User: The target is a bacterial PTS EIIA type-2 domain-containing protein.

Target sequence: MLSGRQGKQKNTLIKTIRINCKGGSMAVSEYFDKNLCIMKLDGKDKEGVVKEIAAKMIQGGKIKNEEKFVKDVLKRESLGSTGIGNNVAIPHARTDAVDSFTIGFGKSGEGIEFNALDGEKVNLVFLMGANPSELNLYLRILADLSKLLMNNYFRQELLAAESSEDVLEVIKKFEGS

Starting minibinder: MTRDEQAIALLLELVYELRKAAKTPKQRAYARRVAKMLLDKAGVNVGVTEEELSELVDEYARQ

All structures and binding outcomes here are computed predictions, not laboratory measurements.

Where does the binder mutation p.Leu14Glu land relative to the starting design?

Advisor: Below it, in the predictions. Leu14, in the binder's first helix, rests against the target's Leu139, Arg140 and Ala143. With glutamate there, no reliable binding arrangement emerges. Burying a charge in this largely nonpolar spot probably costs more than the nearby arginine can repay. The starting design stays.

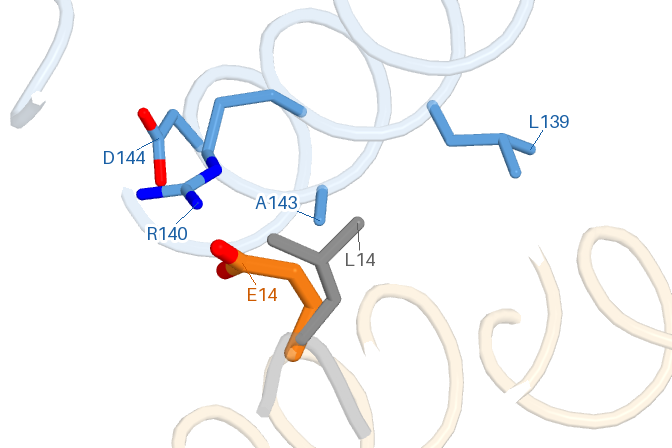
The p.Leu14Glu site, with the old side chain in gray, the new one in orange, and target Leu139, Arg140, Ala143 and Asp144 in blue. In every panel, a dashed line is a polar contact in that particular model; a bond that most other predictions lack is treated as absent in the text.

User: Tell me whether p.Arg33Asp leaves binding better or worse.

Advisor: Worse, as modelled. Arg33, in the binder's second helix, hydrogen-bonds to the backbone of target Ile84 and lies against target Leu117. Aspartate is much shorter and cannot donate a hydrogen bond, which may explain why this design cannot be placed on the target with confidence.

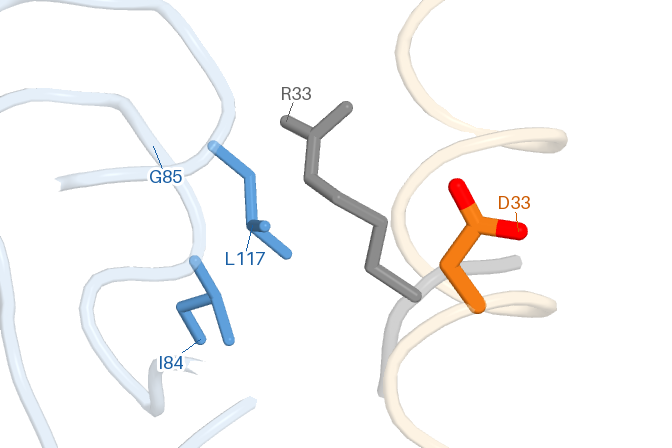
The p.Arg33Asp site beside target Ile84, Gly85 and Leu117.

User: Any binding penalty from p.Leu14Asp?

Advisor: Yes, a predicted penalty against the starting design. The binder gives up the leucine that meets target Leu139, Arg140 and Ala143, and its position becomes uncertain. Both acidic replacements fare worse, suggesting that this patch needs nonpolar bulk.

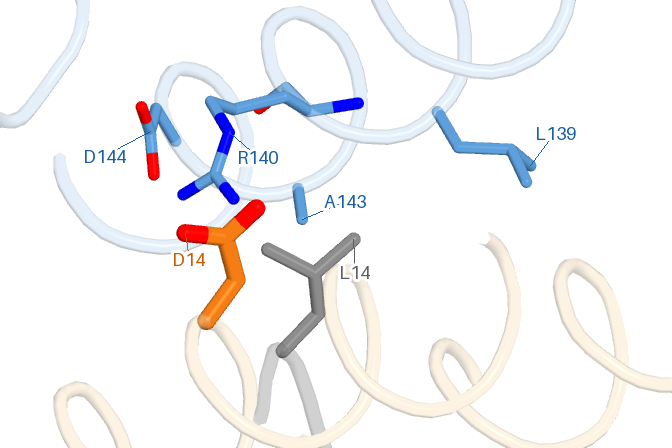
The p.Leu14Asp site with target Leu139, Arg140, Ala143 and Asp144.

User: Would p.Gln27Arg likely compromise the binder's hold on the target?

Advisor: Yes, the hold is predicted to loosen. Gln27, in the binder's second helix, touches target Met150, while the arginine design has no well-defined bound structure. A longer, charged side chain may sit poorly beside methionine, though that contact alone does not settle the cause.

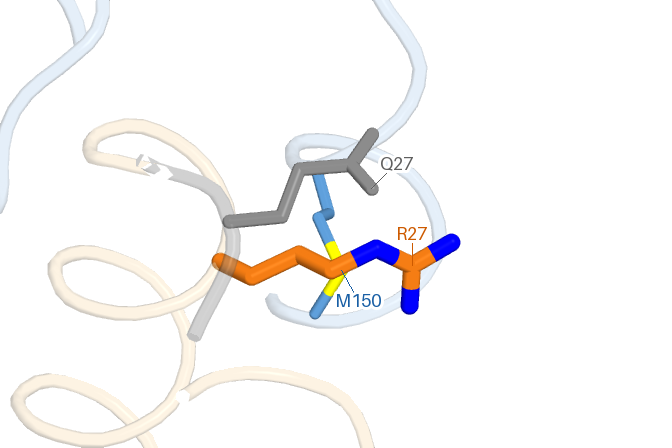
The p.Gln27Arg site next to target Met150.

User: Does p.Leu12Val represent an improvement in binding?

Advisor: Yes, a predicted improvement, and it becomes the best design so far. In the binder's first helix, valine meets target Ile17 just as leucine does. The gains appear elsewhere: binder Glu55 forms a salt bridge with target Lys10, and binder Tyr60 and Gln63 reach target Ile17 and Ile14, respectively. The smaller side chain may let the binder's third helix settle closer.

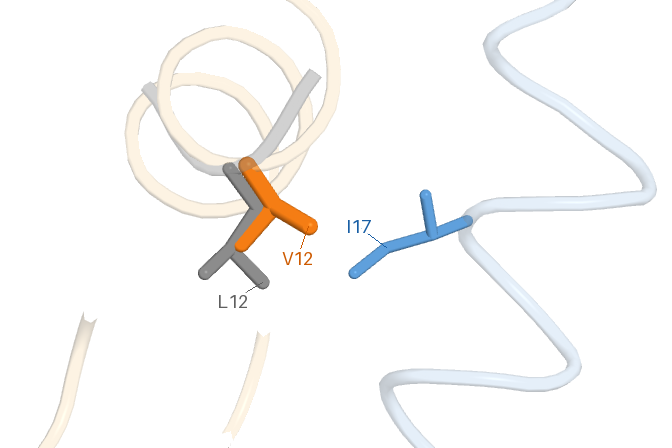
The p.Leu12Val site with target Ile17.

User: What would you expect if p.Val46Asp were added to that design?

Advisor: Expect stronger binding, probably. Val46, in a binder loop, has no lasting contact with the target, and aspartate only grazes target Met1. An exposed loop may suit a polar residue, but the contacts do not really explain the gain. The best design so far now carries p.Leu12Val and p.Val46Asp.

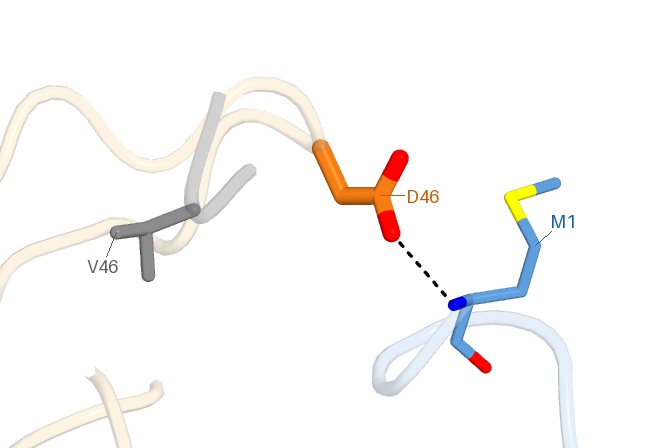
The p.Val46Asp site near target Met1.

User: Where does p.Leu18Arg land relative to the best design so far?

Advisor: Far below it, by prediction. Leu18, in the binder's first helix, lies along target Lys147, whose hydrocarbon stem can offer a nonpolar surface. Arginine yields no convincing complex, plausibly because it sets a positive charge right beside the lysine's own.

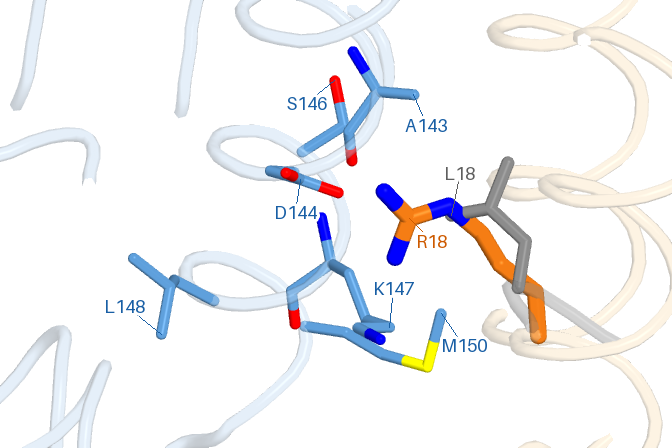
The p.Leu18Arg site among target Ala143, Ser146, Lys147 and Met150.

User: Tell me whether p.Leu14Val binds better or worse than the best design so far.

Advisor: Worse, as computed. Valine keeps the contact with target Ala143 but no longer reaches target Leu139 or Arg140. Binder Glu17 also loses its salt bridge to target Lys147, and binder Tyr30 its contact with target Gly85. Being nonpolar is apparently not enough here; leucine's length seems to matter too.

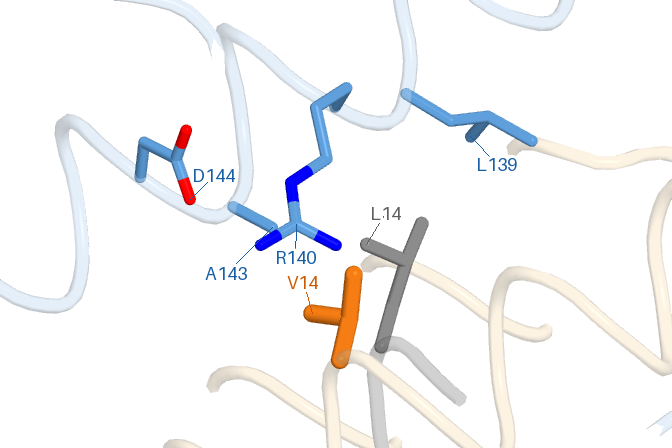
The p.Leu14Val site with target Leu139, Arg140, Ala143 and Asp144.

User: Any binding penalty from p.Tyr30Asn?

Advisor: Yes, a large predicted penalty. Tyr30, in the binder's second helix, nestles among target Ile84, Gly85, Asn86, Ser146 and Met150, and hydrogen-bonds to the backbone of that serine. With asparagine, the binder finds no dependable placement. A small polar side chain probably cannot span the target's loop and helix as the ring does.

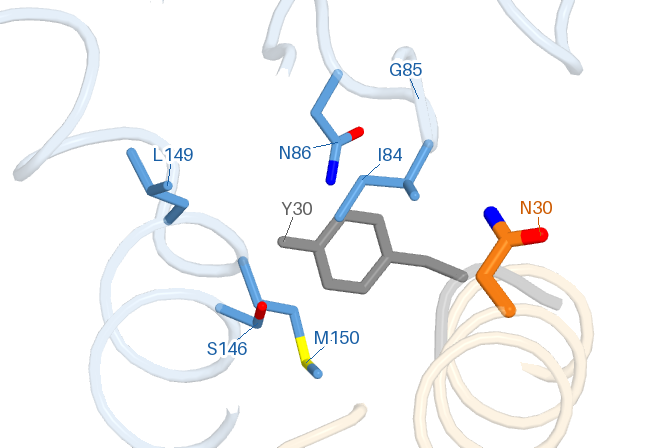
The p.Tyr30Asn site among target Ile84, Gly85, Asn86, Ser146 and Met150.

User: Would p.Leu38Tyr likely compromise the hold?

Advisor: Yes, and severely, according to the prediction. Leu38, in the binder's second helix, fits against target Leu139 and Ala143. Tyrosine leaves the bound arrangement in doubt, perhaps because its rigid ring and polar tip do not fit this close nonpolar contact.

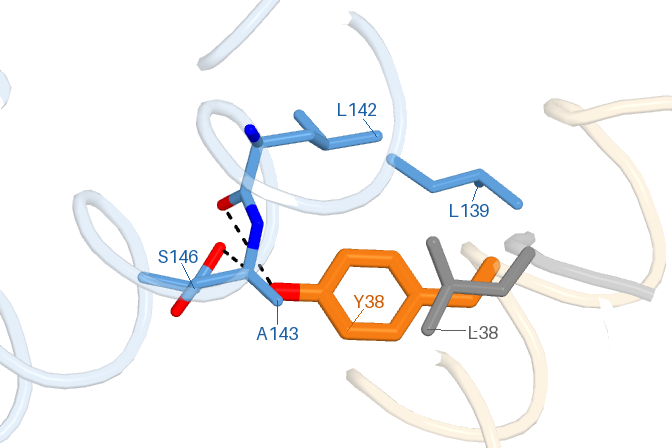
The p.Leu38Tyr site facing target Leu139, Leu142, Ala143 and Ser146.

User: Does p.Tyr60Glu represent an improvement?

Advisor: No, a large regression in predicted binding. Tyr60, in the binder's third helix, leans on target Ile17 and Arg18, and its backbone hydrogen-bonds to that arginine. Glutamate could in principle pair with arginine, yet no trustworthy complex results. The broad aromatic surface is probably what counts here.

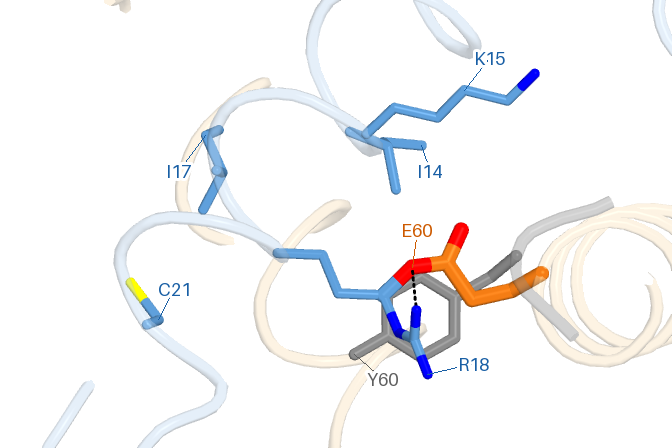
The p.Tyr60Glu site with target Ile14, Ile17, Arg18 and Cys21.

User: What would you expect from p.Tyr30Arg?

Advisor: Expect much weaker binding. The binder loses the ring lodged between the target's Ile84 loop and the helix bearing Ser146 and Met150, and no clear binding mode remains. Arginine is large, but also flexible and charged, so size alone seems unable to replace the ring.

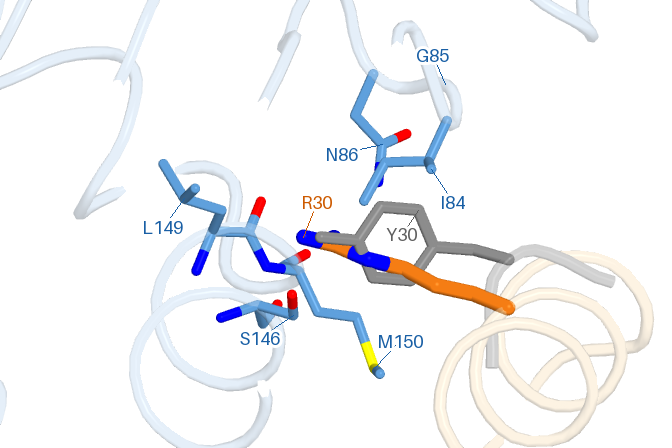
The p.Tyr30Arg site among target Ile84, Asn86, Ser146, Leu149 and Met150.

User: Where does p.Glu55Ala land relative to the best design so far?

Advisor: On par, as predicted, so it is not carried forward. Glu55, in the binder's third helix, only brushes target Lys10 in the best design so far, and alanine makes no persistent contact. Elsewhere, binder Glu5 picks up target Leu13, while binder Gln63 lets go of target Ile14. The glutamate appears to contribute little.

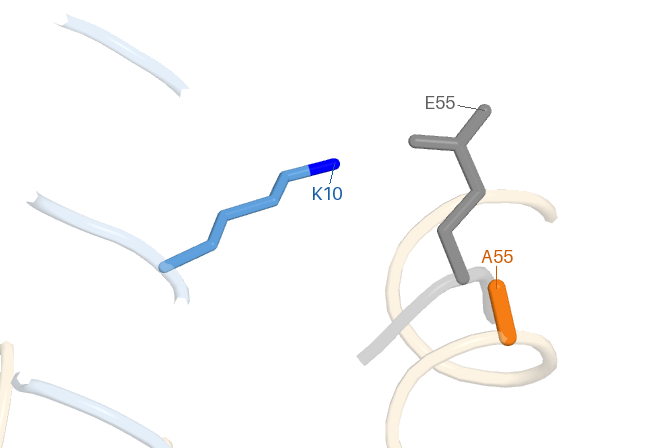
The p.Glu55Ala site near target Lys10.

User: Tell me whether p.Lys41Glu leaves binding better or worse.

Advisor: Far better, in the predictions. Lys41, in the binder's second helix, touches target Arg76, His92 and Tyr138, which puts its positive charge close to the arginine's. Glutamate keeps those neighbours, forms a salt bridge with Arg76, and hydrogen-bonds to His92 and Tyr138. Turning repulsion into attraction is the likely source of the gain. This mutation joins p.Leu12Val and p.Val46Asp in the best design so far.

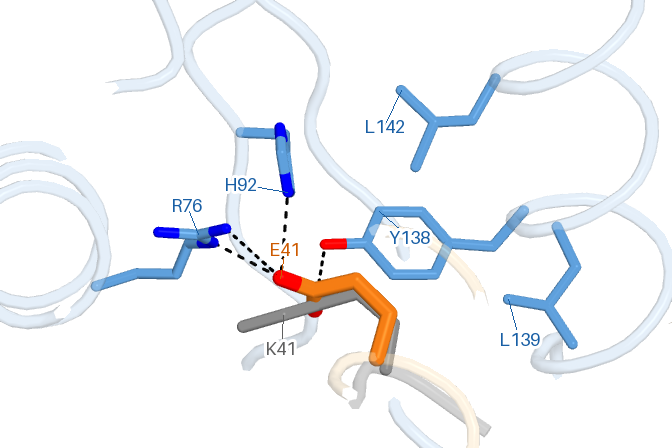
The p.Lys41Glu site with target Arg76, His92 and Tyr138.

User: Any binding penalty from p.Gln63Trp?

Advisor: None predicted, and no bonus either. Gln63, at the binder's C-terminus, touches target Ile14. Tryptophan also reaches target Lys15 and Arg18, and its backbone hydrogen-bonds to Arg18, but binder Tyr60 loses its own backbone bond to that arginine. The changes may offset each other, and glutamine stays.

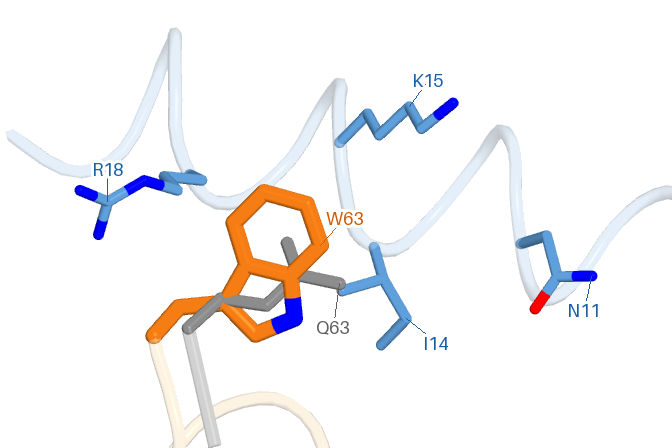
The p.Gln63Trp site beside target Asn11, Ile14, Lys15 and Arg18.

User: Would p.Leu38Lys likely compromise the hold?

Advisor: Yes, the modelled hold is far weaker. In the best design so far, binder Leu38 sits against target Leu139, Leu142 and Ala143. Lysine would bring a charge into that nonpolar patch, and the design has no settled position on the target. Together with the tyrosine result, this suggests a need for a nonpolar side chain of about leucine's size.

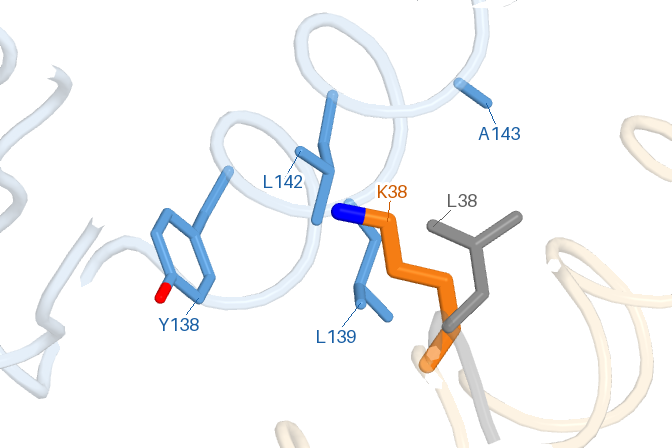
The p.Leu38Lys site facing target Tyr138, Leu139, Leu142 and Ala143.

User: Does p.Glu17Asp represent an improvement?

Advisor: No; predicted binding is neither better nor worse, and glutamate stays. Glu17, in the binder's first helix, forms a salt bridge with target Lys147, which the shorter aspartate scarcely reaches. Meanwhile, binder Leu56 gains a contact with target Ile14. Either the bridge is worth little, as is common near solvent, or the new contact may compensate.

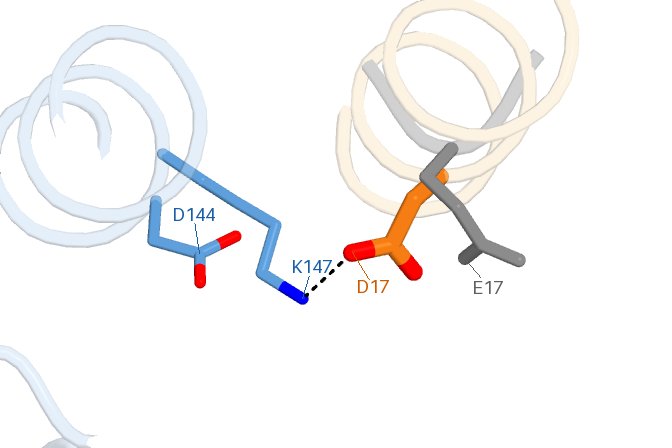
The p.Glu17Asp site with target Asp144 and Lys147.

User: What would you expect if p.Glu13Pro were applied?

Advisor: Expect roughly unchanged binding. Glu13, in the binder's first helix, touches target Cys21 and forms a salt bridge with target Arg140. Proline gives up the bridge but meets target Ile17 as well as Cys21. Binder Val48 also reaches target Leu2, and binder Glu52 touches and hydrogen-bonds to target Ser3. These additions may balance the lost bridge and the strain proline usually puts on a helix. The mutation is not kept.

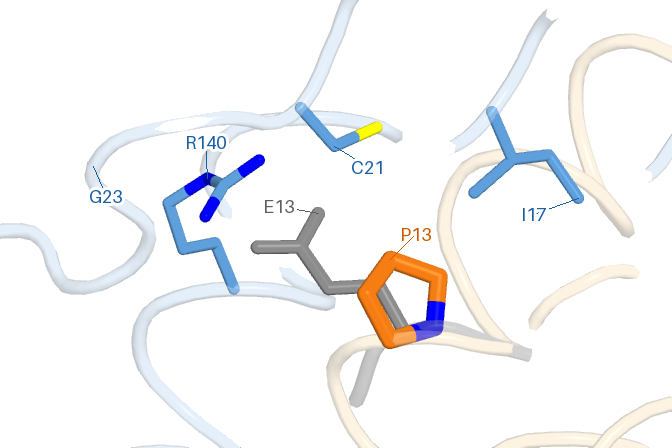
The p.Glu13Pro site with target Ile17, Cys21 and Arg140.

User: Where does p.Tyr30Phe land relative to the best design so far?

Advisor: On par, as computed, so tyrosine stays. Phenylalanine lacks the hydrogen bond to the backbone of target Ser146, but keeps the ring's contacts and adds target Gly85, Val88 and Leu149. Binder Leu18 also meets target Ser146, and binder Gln27 hydrogen-bonds to the backbone of target Met150. Set beside the asparagine and arginine designs, this suggests that the ring matters much more than its hydroxyl.

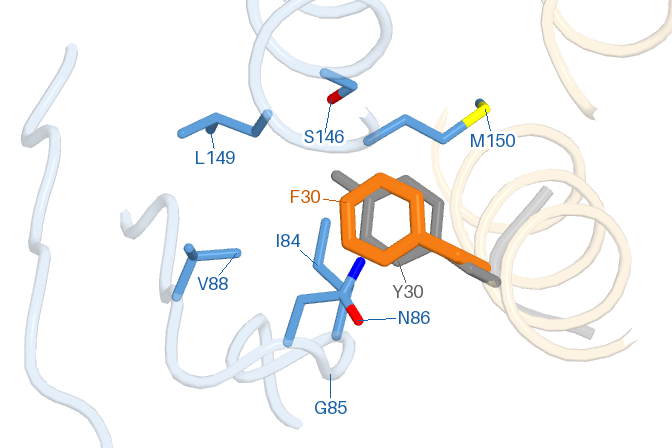
The p.Tyr30Phe site among target Ile84, Asn86, Val88, Ser146, Leu149 and Met150.

User: Which design is best overall, and what does this target want from a binder?

Advisor: The best design carries p.Leu12Val, p.Lys41Glu and p.Val46Asp. It is predicted to bind far better than the start, with a confidently modelled interface.

Its sequence: MTRDEQAIALLVELVYELRKAAKTPKQRAYARRVAKMLLDEAGVNDGVTEEELSELVDEYARQ

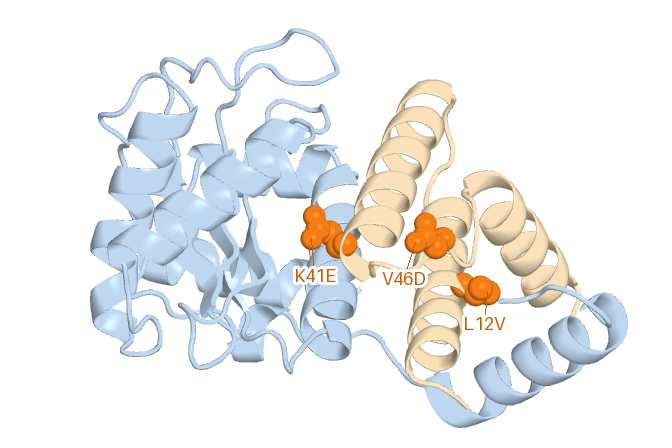
The whole complex, with the target in pale blue, the binder in pale orange, and side chains that differ from the start as orange spheres.

The predictions favor a nonpolar core against the target helix running from Leu139 to Met150. On the binder, that means leucine at positions 14, 18 and 38, and an aromatic ring, tyrosine or phenylalanine, at 30. Beside this core, they favor glutamate at binder position 41, facing target Arg76, His92 and Tyr138, along with the binder's existing Arg33 and Gln27. Around target Ile17 and Arg18, they prefer a compact valine at binder position 12 and tyrosine at 60. Aspartate at binder position 46 also helps, for unclear reasons.

Binder positions 13, 17, 55 and 63 each tolerate the replacement tried, so a salt bridge or an extra contact does not always move predicted binding. What the predictions disfavor in the binder is an acidic or shorter side chain at 14, a positive charge at 18, 27, 38 or 41, a bulky tyrosine at 38, aspartate at 33, and trading the ring at 30 or 60 for a polar or charged side chain.